# Substitutions in an antibody Fv against a Micromonosporaceae monooxygenase

The target is antibiotic biosynthesis monooxygenase from Micromonosporaceae.

Target sequence (residues unprefixed): MAFIQIIEYQTDQPDAVQALADQMRSESEASGTAPRFTTLVRGKDRDKANSYVTIVEFPTYADAEASNDDPQVQAFAAAMQNLATAPPRFLNLDVIDRYPA

Starting Fv (H: heavy, L: light, each numbered sequentially): VH: EVQLVESGPALVKPTQTLTLTCSFSGFSLSSGVVAASWIRQPPGKALEWLALIQILPDNDYITYSSSLKTRLTISKDTSKSQVVLTMTNMDPVDTATYYCARTKFKLGNGSYFFDLWGRGTLVTVSS VL: QPVLTQPPSASGTPGQRVTISCSGSSSNIGYYGVSWYQQVPGTAPKLLIYGNDKRLSGVPDRFSGSKSATSASLAISGLQSEDEADYYCAALDDSLGGGIVFGGGTKLTVL

Folding the sequences together gives this model.
């Protein structure tokens, strides 16, 4: 069963967050390892200042747990601690429907 | 093989500053991402988290209990594999057993947890 | 300020199932995972459960954790006399500058 994690975060340093995200993607591509997620989307909230959302989908909940244990993912999360102005909020969803399929 | 040991004074007078040291044995603070917390427990009462330090390559991440933050300073001494807590203006109500604990974070649901605790050190604040 | 609320005591007889609740809010348990600790009197606390439902290696499988909305629960099945201890929940709370909060503790008595 597919699994989605939604991460709500706030930052006044969005370019630094983008740089971290770019670095992580570049290191993954250089190593040749496929990401565990099937989709990752990052958006800026149009109505709330300095507010952003990451939506990441995994093939299964187990894939999300394994991704969370990857040292590279943990290092990204640790670096985000100093860039976020408040603790991120997490929503964890089992996918019950998708359109288009 | 990894152990945490608290050290500091057993007795402190009111208004004095308390300094507690947490020593990590079998592990170096410079070997990666490491986090530690201080937690206290007054006799017969509940656990109270005081402070956390997460050691990072650039800047360490530090958080304090909001009610006590003006009295607390947490720092590291990586050359000694130590984390230090300073608490100013001690009062008899601060009498408690003080623990240091290795702190981990479960990414994905934002769960901080304390998977290894020291034995604790009792600090009595009395004239 | 309300933080995590636990019943001050709980009891059961050997072999029974006991649950200990931990009531929070959308500022803590609603968005953040819960950990559970056991403290035998005179000793340091020990981690049982983290991330709502993950047992630390070496913790018997008769200990289980769950979360629903803004509340969490620790269940102990097959209660044994050595389970007599104080139990604490903990979680991150984002309304207090991002600190960690403990519940008030539950003294479990095994009759």
């Amino acid at each position: 069963m597919a699994f989605i994690q939604i991460i709500e975060y706030q930052t006044d340093q969005p370019d630094a967050v983008q740089a971290l995200a770019d670095q992580m993607r570049s290191e993954s591509e250089a190593s040749g390892t496929a990401p565990r997620f099937t989709t990752l989307v990052r958006g800026k909230d149009r109505d709330k200042a300095n507010s952003y959302v990451t939506i990441v989908e995994f093939p299964t909940y187990a894939d999300a747990e394994a991704s969370n244990d990857d040292p590279q993912v943990q290092a990204f999360a640790a670096a985000m601690q100093n860039l976020a102005t408040a603790p991120p909020r997490f929503l964890n969803l089992d996918v019950i429907d998708r359109y288009p399929a | 093989e990894v152990q945490l040991v608290e050290s500091g004074p057993a007795l402190v007078k009111p208004t004095q500053t308390l300094t507690l040291t947490c020593s990590f044995s079998g592990f170096s603070l410079s070997s990666g991402v490491v986090a530690a917390s201080w937690i206290r427990q007054p006799p017969g009462k509940a656990l109270e988290w005081l402070a956390l330090i997460q050691i990072l390559p650039d800047n360490d991440y530090i958080t304090y209990s909001s009610s006590l933050k003006t009295r607390l300073t947490i720092s590291k001494d990586t050359s000694k594999s130590q984390v230090v807590l300073t608490m100013t203006n001690m009062d008899p109500v601060d009498t408690a057993t003080y623990y240091c604990a290795r702190t981990k974070f479960k990414l994905g649901n934002g769960s901080y947890f304390f998977d290894l605790w020291g034995r604790g050190t009792l600090v009595t604040v009395s004239s | 300020q309300p933080v995590l609320t636990q019943p001050p005591s709980a009891s059961g007889t050997p072999g029974q199932r006991v649950t200990i609740s931990c009531s929070g809010s959308s500022s803590n348990i609603g968005y953040y995972g819960v950990s559970w600790y056991q403290q035998v009197p005179g000793t340091a606390p020990k981690l049982l459960i983290y991330g709502n439902d993950k047992r630390l290696s070496g913790v018997p499988d008769r200990f289980s954790g769950s979360k629903s909305a803004t509340s969490a629960s620790l269940a102990i099945s097959g209660l044994q006399s050595e389970d007599e201890a104080d139990y604490y929940c903990a979680a991150l709370d984002d309304s207090l500058g991002g600190g960690i909060v403990f519940g008030g503790g539950t003294k479990l008595t095994v009759l």

Every complex here was modeled, so structures and binding outcomes are predictions rather than measurements.

Step 1. H:L56->Y, H:Y61->W and L:G98->P went in together. In CDR-H2, H:L56 had rested on A78 and H:Y61 on Q81 and N82, all in a target helix, while L:G98 grazed P87. The variant ranked far lower than its parent, the starting design. It could not be placed reliably on the target, leaving no contacts to explain the drop.

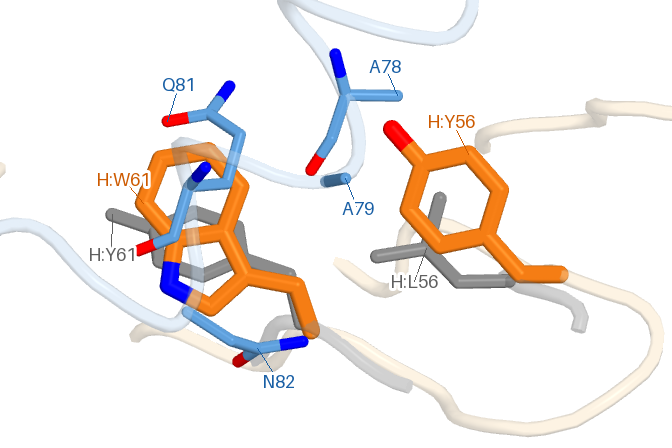
H:Y61->W and H:L56->Y overlaid on the parent's pose near A78, Q81 and N82, with old side chains gray, new ones orange and target residues blue. Each close-up shows one of several predicted models, with close polar atoms joined by dashes; the description keeps to bonds found in a majority of the models.

Step 2. H:L56->M and H:N59->Y changed the contact with A78 and a backbone hydrogen bond to N82, while L:Y31->F altered a CDR-L1 ring lying on R89 and L91. Predicted affinity was much lower. H:M56 and L:F31 kept their partners, but H:Y59 now bonded to the A79 backbone and leaned on A79 and N82. Its bulk is a plausible, untested cause.

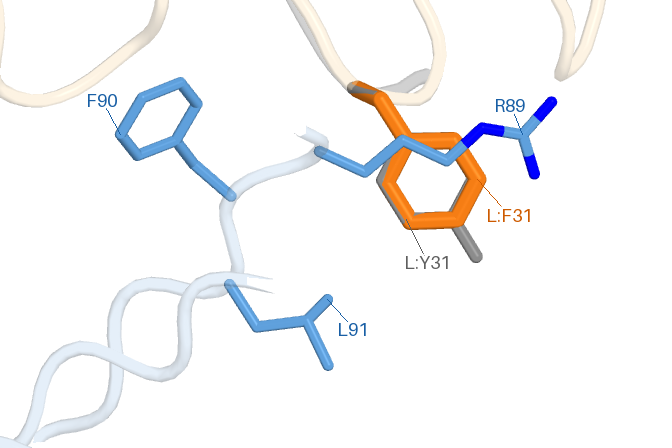
L:Y31->F beside R89, F90 and L91.

Step 3. H:G108->V added a side chain to a CDR-H3 glycine whose backbone hydrogen-bonded to the strand residues Q5 and N92. The ranking was essentially unchanged, and the parent stayed. Valine kept those bonds, added one to N68 and nestled against target Y61, A64 and N68. H:L107 lost A77, perhaps offsetting the gain.

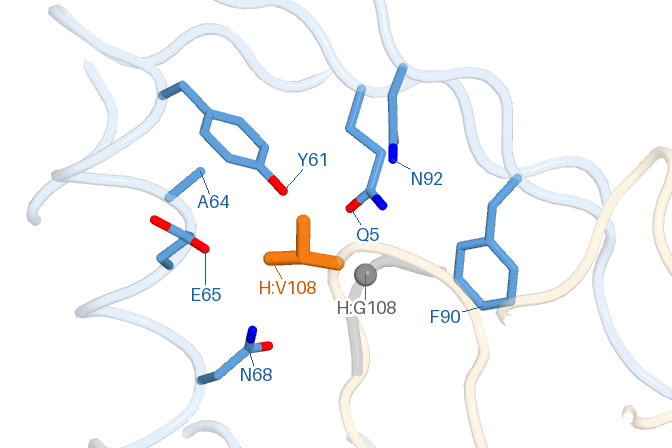
H:G108->V among Q5, Y61, A64, N68 and N92.

Step 4. H:G108->V was combined with H:G110->F and L:G98->M, at glycines that had only brushed F90 and P87, respectively. Again, predicted affinity held level. H:F110 covered Q81, P88 and F90, and L:M98 reached P87, but L:Y32 lost its hydrogen bonds to the P87 and P88 backbone. New packing seems to have been traded for existing polar contacts.

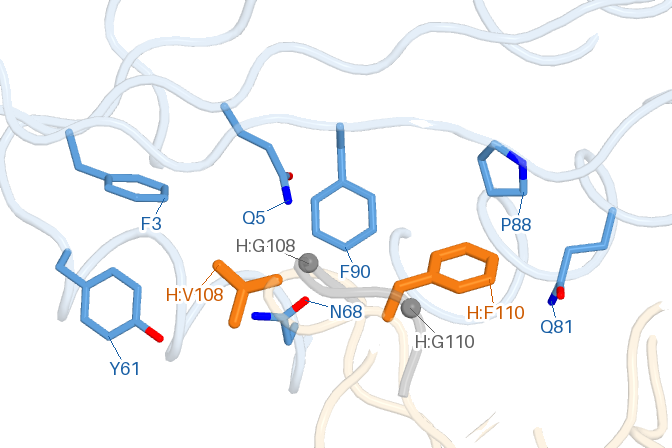
H:G108->V and H:G110->F near Q5, Y61, Q81, P88 and F90.

Step 5. H:L56->Q, over A78, came with H:K106->Y and H:L107->V in CDR-H3. H:K106 had formed a salt bridge with E65, and H:L107 had lain against N68, A77 and F90. This design ranked higher and became the parent. H:Q56 stayed on A78, H:Y106 packed against N68, and H:V107 retained a backbone bond to N68 while settling on V73. Nearby, H:F105 gained A77 and a backbone bond to Q74. A closer fit of the loop to the helical surface may have outweighed the lost salt bridge, though no substitution was isolated.

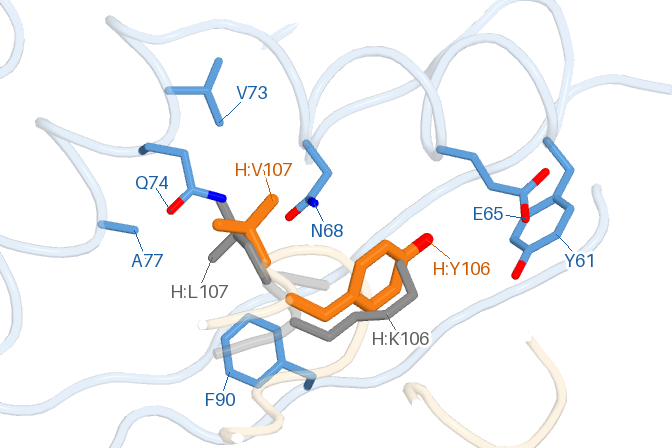
H:L107->V and H:K106->Y around E65, N68, V73 and A77.

Step 6. Two aromatics were exchanged through H:F105->W and L:Y32->H. The phenylalanine had engaged Q74 and A77, and the tyrosine had stretched along P87 to F90, hydrogen-bonding to both prolines' backbones. Predicted affinity came out lower. H:W105 only skimmed A77 and Q81, and L:H32 kept just R89. Histidine probably cannot reach the carbonyls available to a tyrosine hydroxyl, but both sites lost contact.

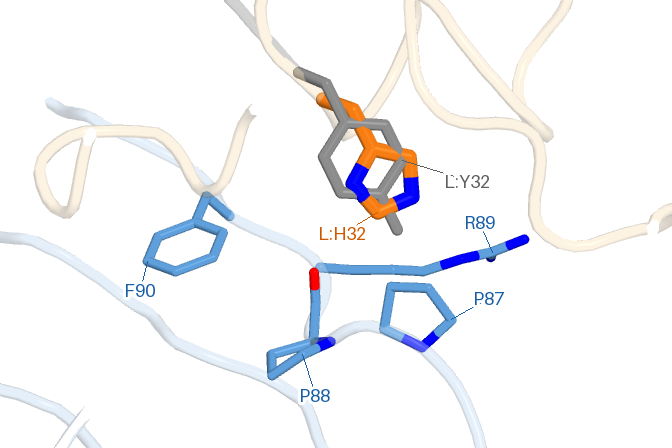
L:Y32->H alongside P87, P88, R89 and F90.

Step 7. H:D60->K reversed a charge at the fringe of N82, and L:Y31->N removed the ring on R89 and L91. With higher predicted affinity, this pair was carried forward. H:K60 remained peripheral, and L:N31 held only R89. Elsewhere, H:V33 in CDR-H1 gained a backbone bond to Q74 and packing on A77 and Q81, while H:Q54 and H:Q56 left A78. The benefit may have come from this reseating more than from either new side chain.

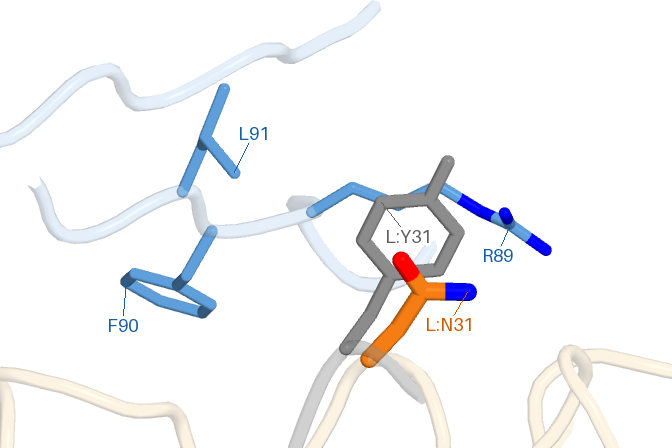
L:Y31->N next to R89, F90 and L91.

Step 8. H:S31->K lengthened a CDR-H1 residue that lightly touched P71 and A75. It ranked far below the parent. Lysine found no stable partner, H:V33 came off A77 and Q81, and H:N59 lost a hydrogen bond to N82. A long, charged side chain here apparently unsettled the heavy chain's hold on the helix.

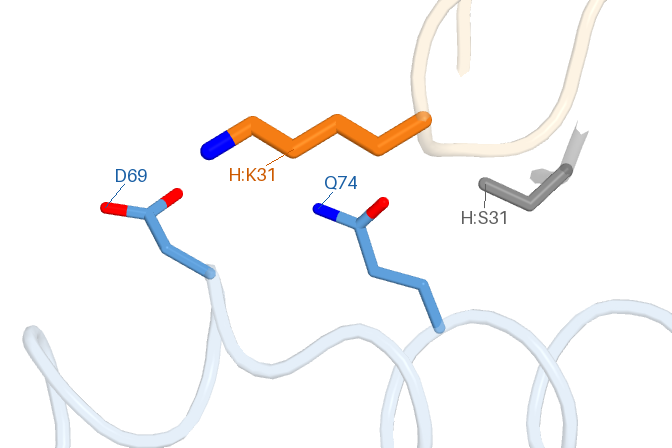
H:S31->K near D69 and Q74, with the parent overlaid on the variant's pose.

Step 9. H:Y106->L, H:N109->F and L:Y32->M replaced, in order, the ring on N68, an asparagine grazing F90 and N92, and the tyrosine bonded to P87 and P88. Predicted affinity fell steeply. H:L106 still met N68 and H:F109 reached target Y61, but L:M32 made only glancing contact. Methionine has no hydroxyl to supply the lost bonds, which likely contributed.

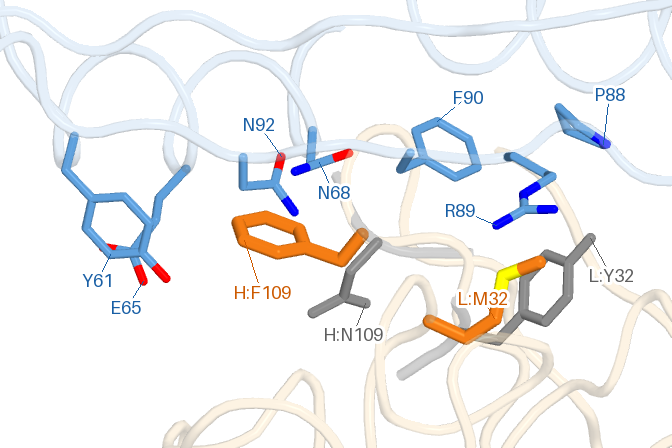
L:Y32->M and H:N109->F near Y61, P88, F90 and N92.

Step 10. H:F105->Y added a hydroxyl to the residue backbone-bonded to Q74, and L:N31->D put a negative charge against R89. The variant ranked about level and was set aside. H:Y105 kept its bond and packed on A77. L:D31 touched R89 without forming a salt bridge, which may be why the opposite charges brought no evident gain.

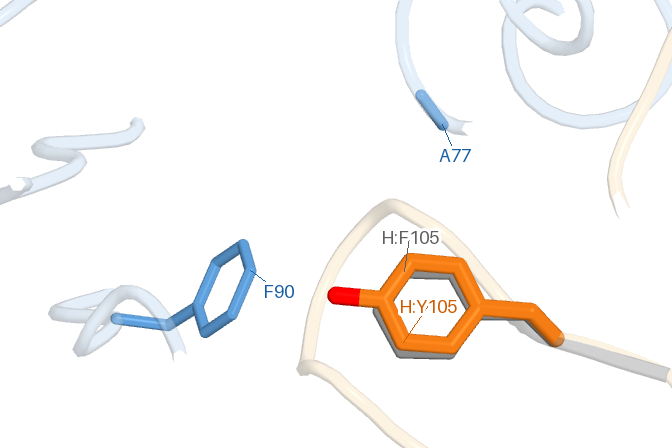
H:F105->Y beside A77 and F90.

Step 11. H:Y106->F altered the ring on N68, L:S26->G trimmed a residue skirting R89, and L:L92->E charged the CDR-L3 leucine on P87. The result ranked much lower. The Fv shifted, H:F106 nearly left N68, and neither light-chain replacement held the target. H:V33 also lost Q74, A77 and A78. Glutamate is a poor match for a nonpolar proline ring, although the shift obscures each substitution's share.

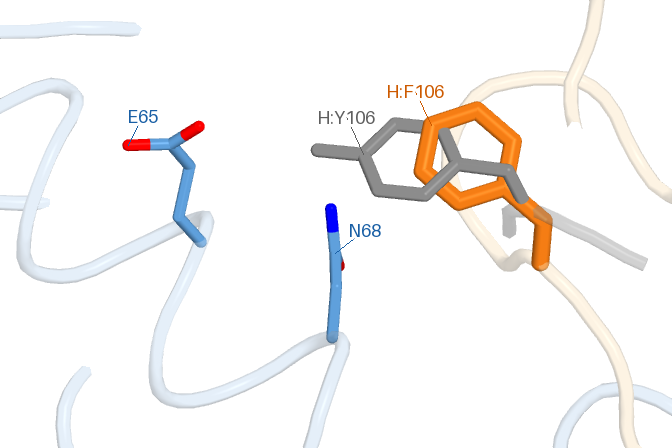
H:Y106->F near E65 and N68.

Step 12. H:G32->P, H:G108->Y and L:Y32->L changed a glycine skimming Q74, A75 and A78, the glycine bonded to Q5 and N92, and the tyrosine on the proline pair. Predicted affinity was far lower. H:P32 met Q74 and A75, and H:Y108 reached F3 and target Y61 but lost N92. L:L32 scarcely touched P88, and H:V33 lost its Q74 bond. The added packing apparently could not replace those anchors.

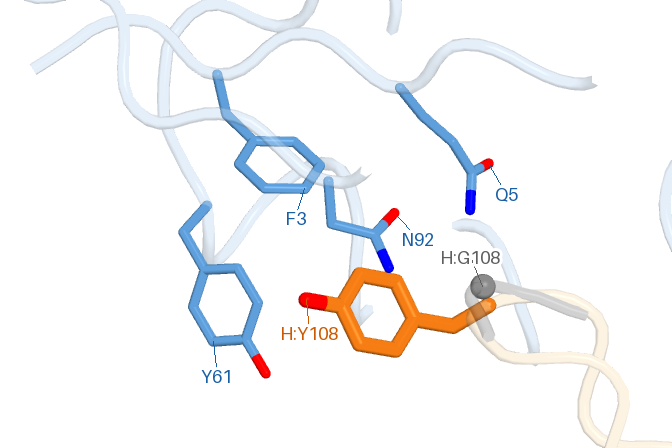
H:G108->Y among F3, Q5, Y61 and N92.

Step 13. H:Y61->W enlarged the ring on Q81, whose backbone bonded to N82, and L:S26->Y added bulk at the edge of R89. The ranking dropped sharply. H:W61 spanned Q81 and P87 without the N82 bond, L:Y26 found no lasting contact, and L:Y32 stopped packing on the prolines. Tryptophan may have crowded the light chain away, though it was never tried alone.

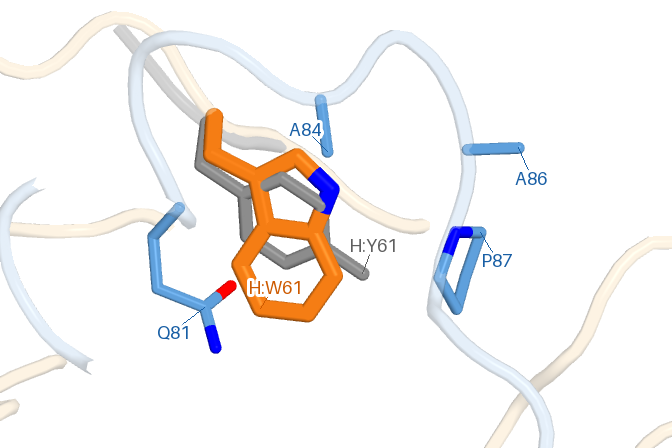
H:Y61->W near Q81, A86 and P87, with the parent overlaid on the variant's pose.

Step 14. H:G108->V was tried alone on the current parent, where the glycine still bonded to Q5 and N92. Predicted affinity was higher, making this the new parent. Valine preserved both backbone bonds and packed on target Y61, while H:F105 regained A77 and L:K54 lost a bond to target Y61. The same substitution was neutral in step 3, so its value seems to depend on its surroundings, perhaps the remodeled H:Y106 and H:V107.

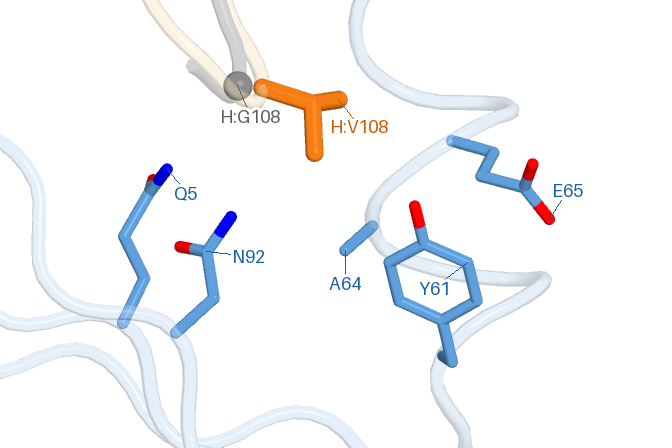
H:G108->V beside Q5, Y61, A64 and N92.

Step 15. H:N109->K replaced the adjacent asparagine, which lay loosely by F90 and N92. This single substitution ranked far lower. Lysine packed against and hydrogen-bonded to target Y61, but H:V108 lost its bond to N92. Reaching for Y61 may have pulled the loop tip out of position.

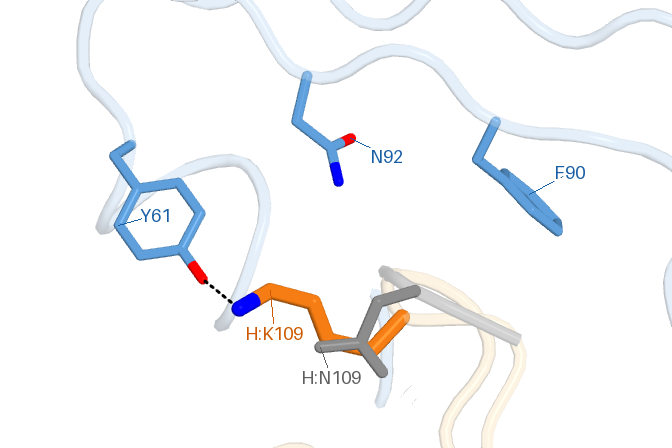
H:N109->K near Y61, F90 and N92.

Step 16. L:N31->G removed the side chain resting on R89. Predicted affinity was about the same, so asparagine stayed. Glycine made a backbone-to-backbone bond with F90, while H:V108 lost target Y61 and L:D94 lost P87. The changes appear to have balanced, suggesting this side chain is dispensable.

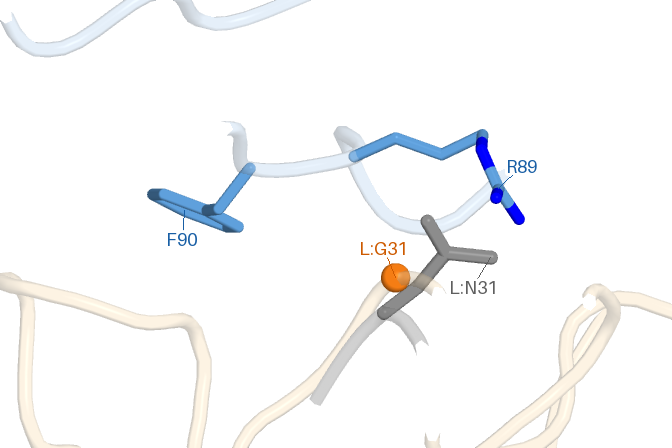
L:N31->G beside R89 and F90.

Step 17. H:V33->A shortened the valine seated on A77, A78 and Q81, and H:G110->N filled out the glycine near F90. Together they ranked much lower. H:A33 kept its Q74 backbone bond but packed only on A78. H:N110 bonded to the P88 backbone and touched F90, which L:Y32 lost. Thinner packing on the helix and competition for F90 could both have mattered.

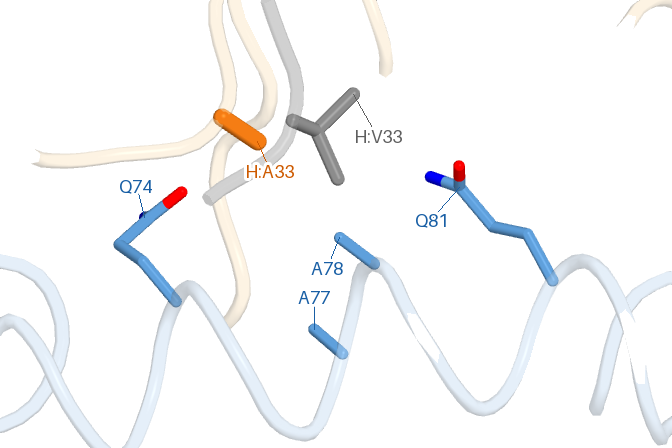
H:V33->A facing Q74, A77, A78 and Q81.

Step 18. H:G32->Y enlarged the glycine beside Q74, A75 and A78, and H:V107->L restored the original leucine at a position contacting N68 and V73. Predicted affinity was far below the parent's. Leucine kept valine's contacts. H:Y32 reached D69, while H:V33 lost A77 and its Q74 bond, making the bulky CDR-H1 tyrosine the likelier cause.

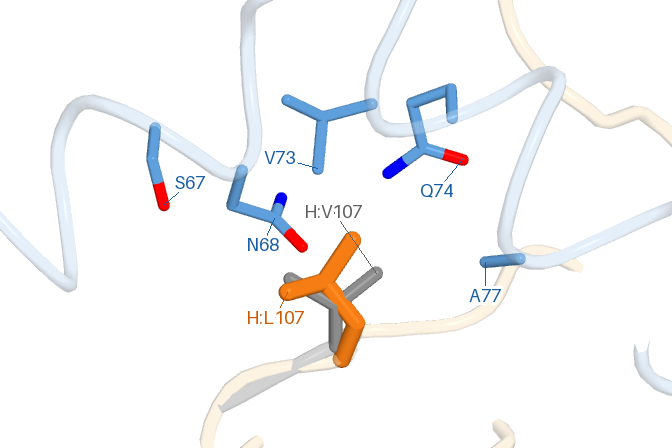
H:V107->L beside N68, V73 and A77.

The best design came from step 14 and carried H:L56->Q, H:D60->K, H:K106->Y, H:L107->V, H:G108->V and L:Y31->N. It ranked far higher than the start, with a confidently modeled interface.

Final sequence: VH: EVQLVESGPALVKPTQTLTLTCSFSGFSLSSGVVAASWIRQPPGKALEWLALIQIQPDNKYITYSSSLKTRLTISKDTSKSQVVLTMTNMDPVDTATYYCARTKFYVVNGSYFFDLWGRGTLVTVSS VL: QPVLTQPPSASGTPGQRVTISCSGSSSNIGNYGVSWYQQVPGTAPKLLIYGNDKRLSGVPDRFSGSKSATSASLAISGLQSEDEADYYCAALDDSLGGGIVFGGGTKLTVL

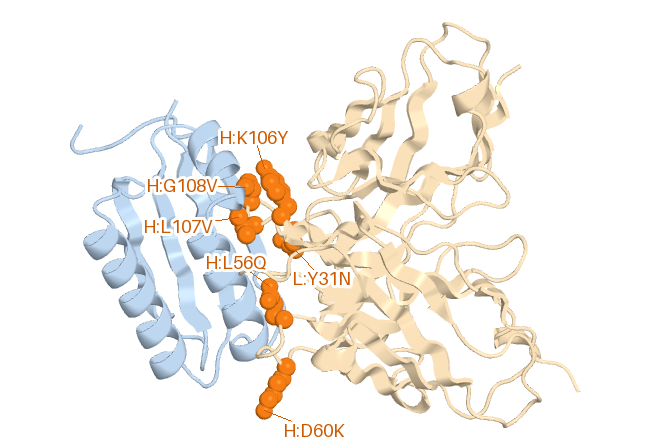
The final complex, with the target pale blue, the binder pale orange and side chains that differ from the start as orange spheres.

On the helix from Q74 to N82, the predictions favor compact nonpolar packing from H:V33, a phenylalanine or tyrosine at H:105, and tyrosine at H:61, supported by hydrogen bonds from H:Q54, H:N59 and H:Y112. In CDR-H3, they favor H:Y106 against N68 followed by two valines, which cover V73 and target Y61 while their backbones bond to N68, Q5 and N92.

For the light chain, the favored arrangement has L:Y32 bonded to the P87 and P88 backbone, nonpolar L:L92 on P87, and salt bridges from L:D94 to R89 and L:K54 to E65. L:31 can be small and need not be aromatic.

The clearest things to avoid are lysines at H:31 and H:109, each of which greatly lowered predicted affinity alone. Replacing L:Y32, H:G32 or H:Y61 also fared poorly every time, though always alongside other substitutions. Overall, the models favor modest side chains that add packing while preserving the existing backbone hydrogen bonds.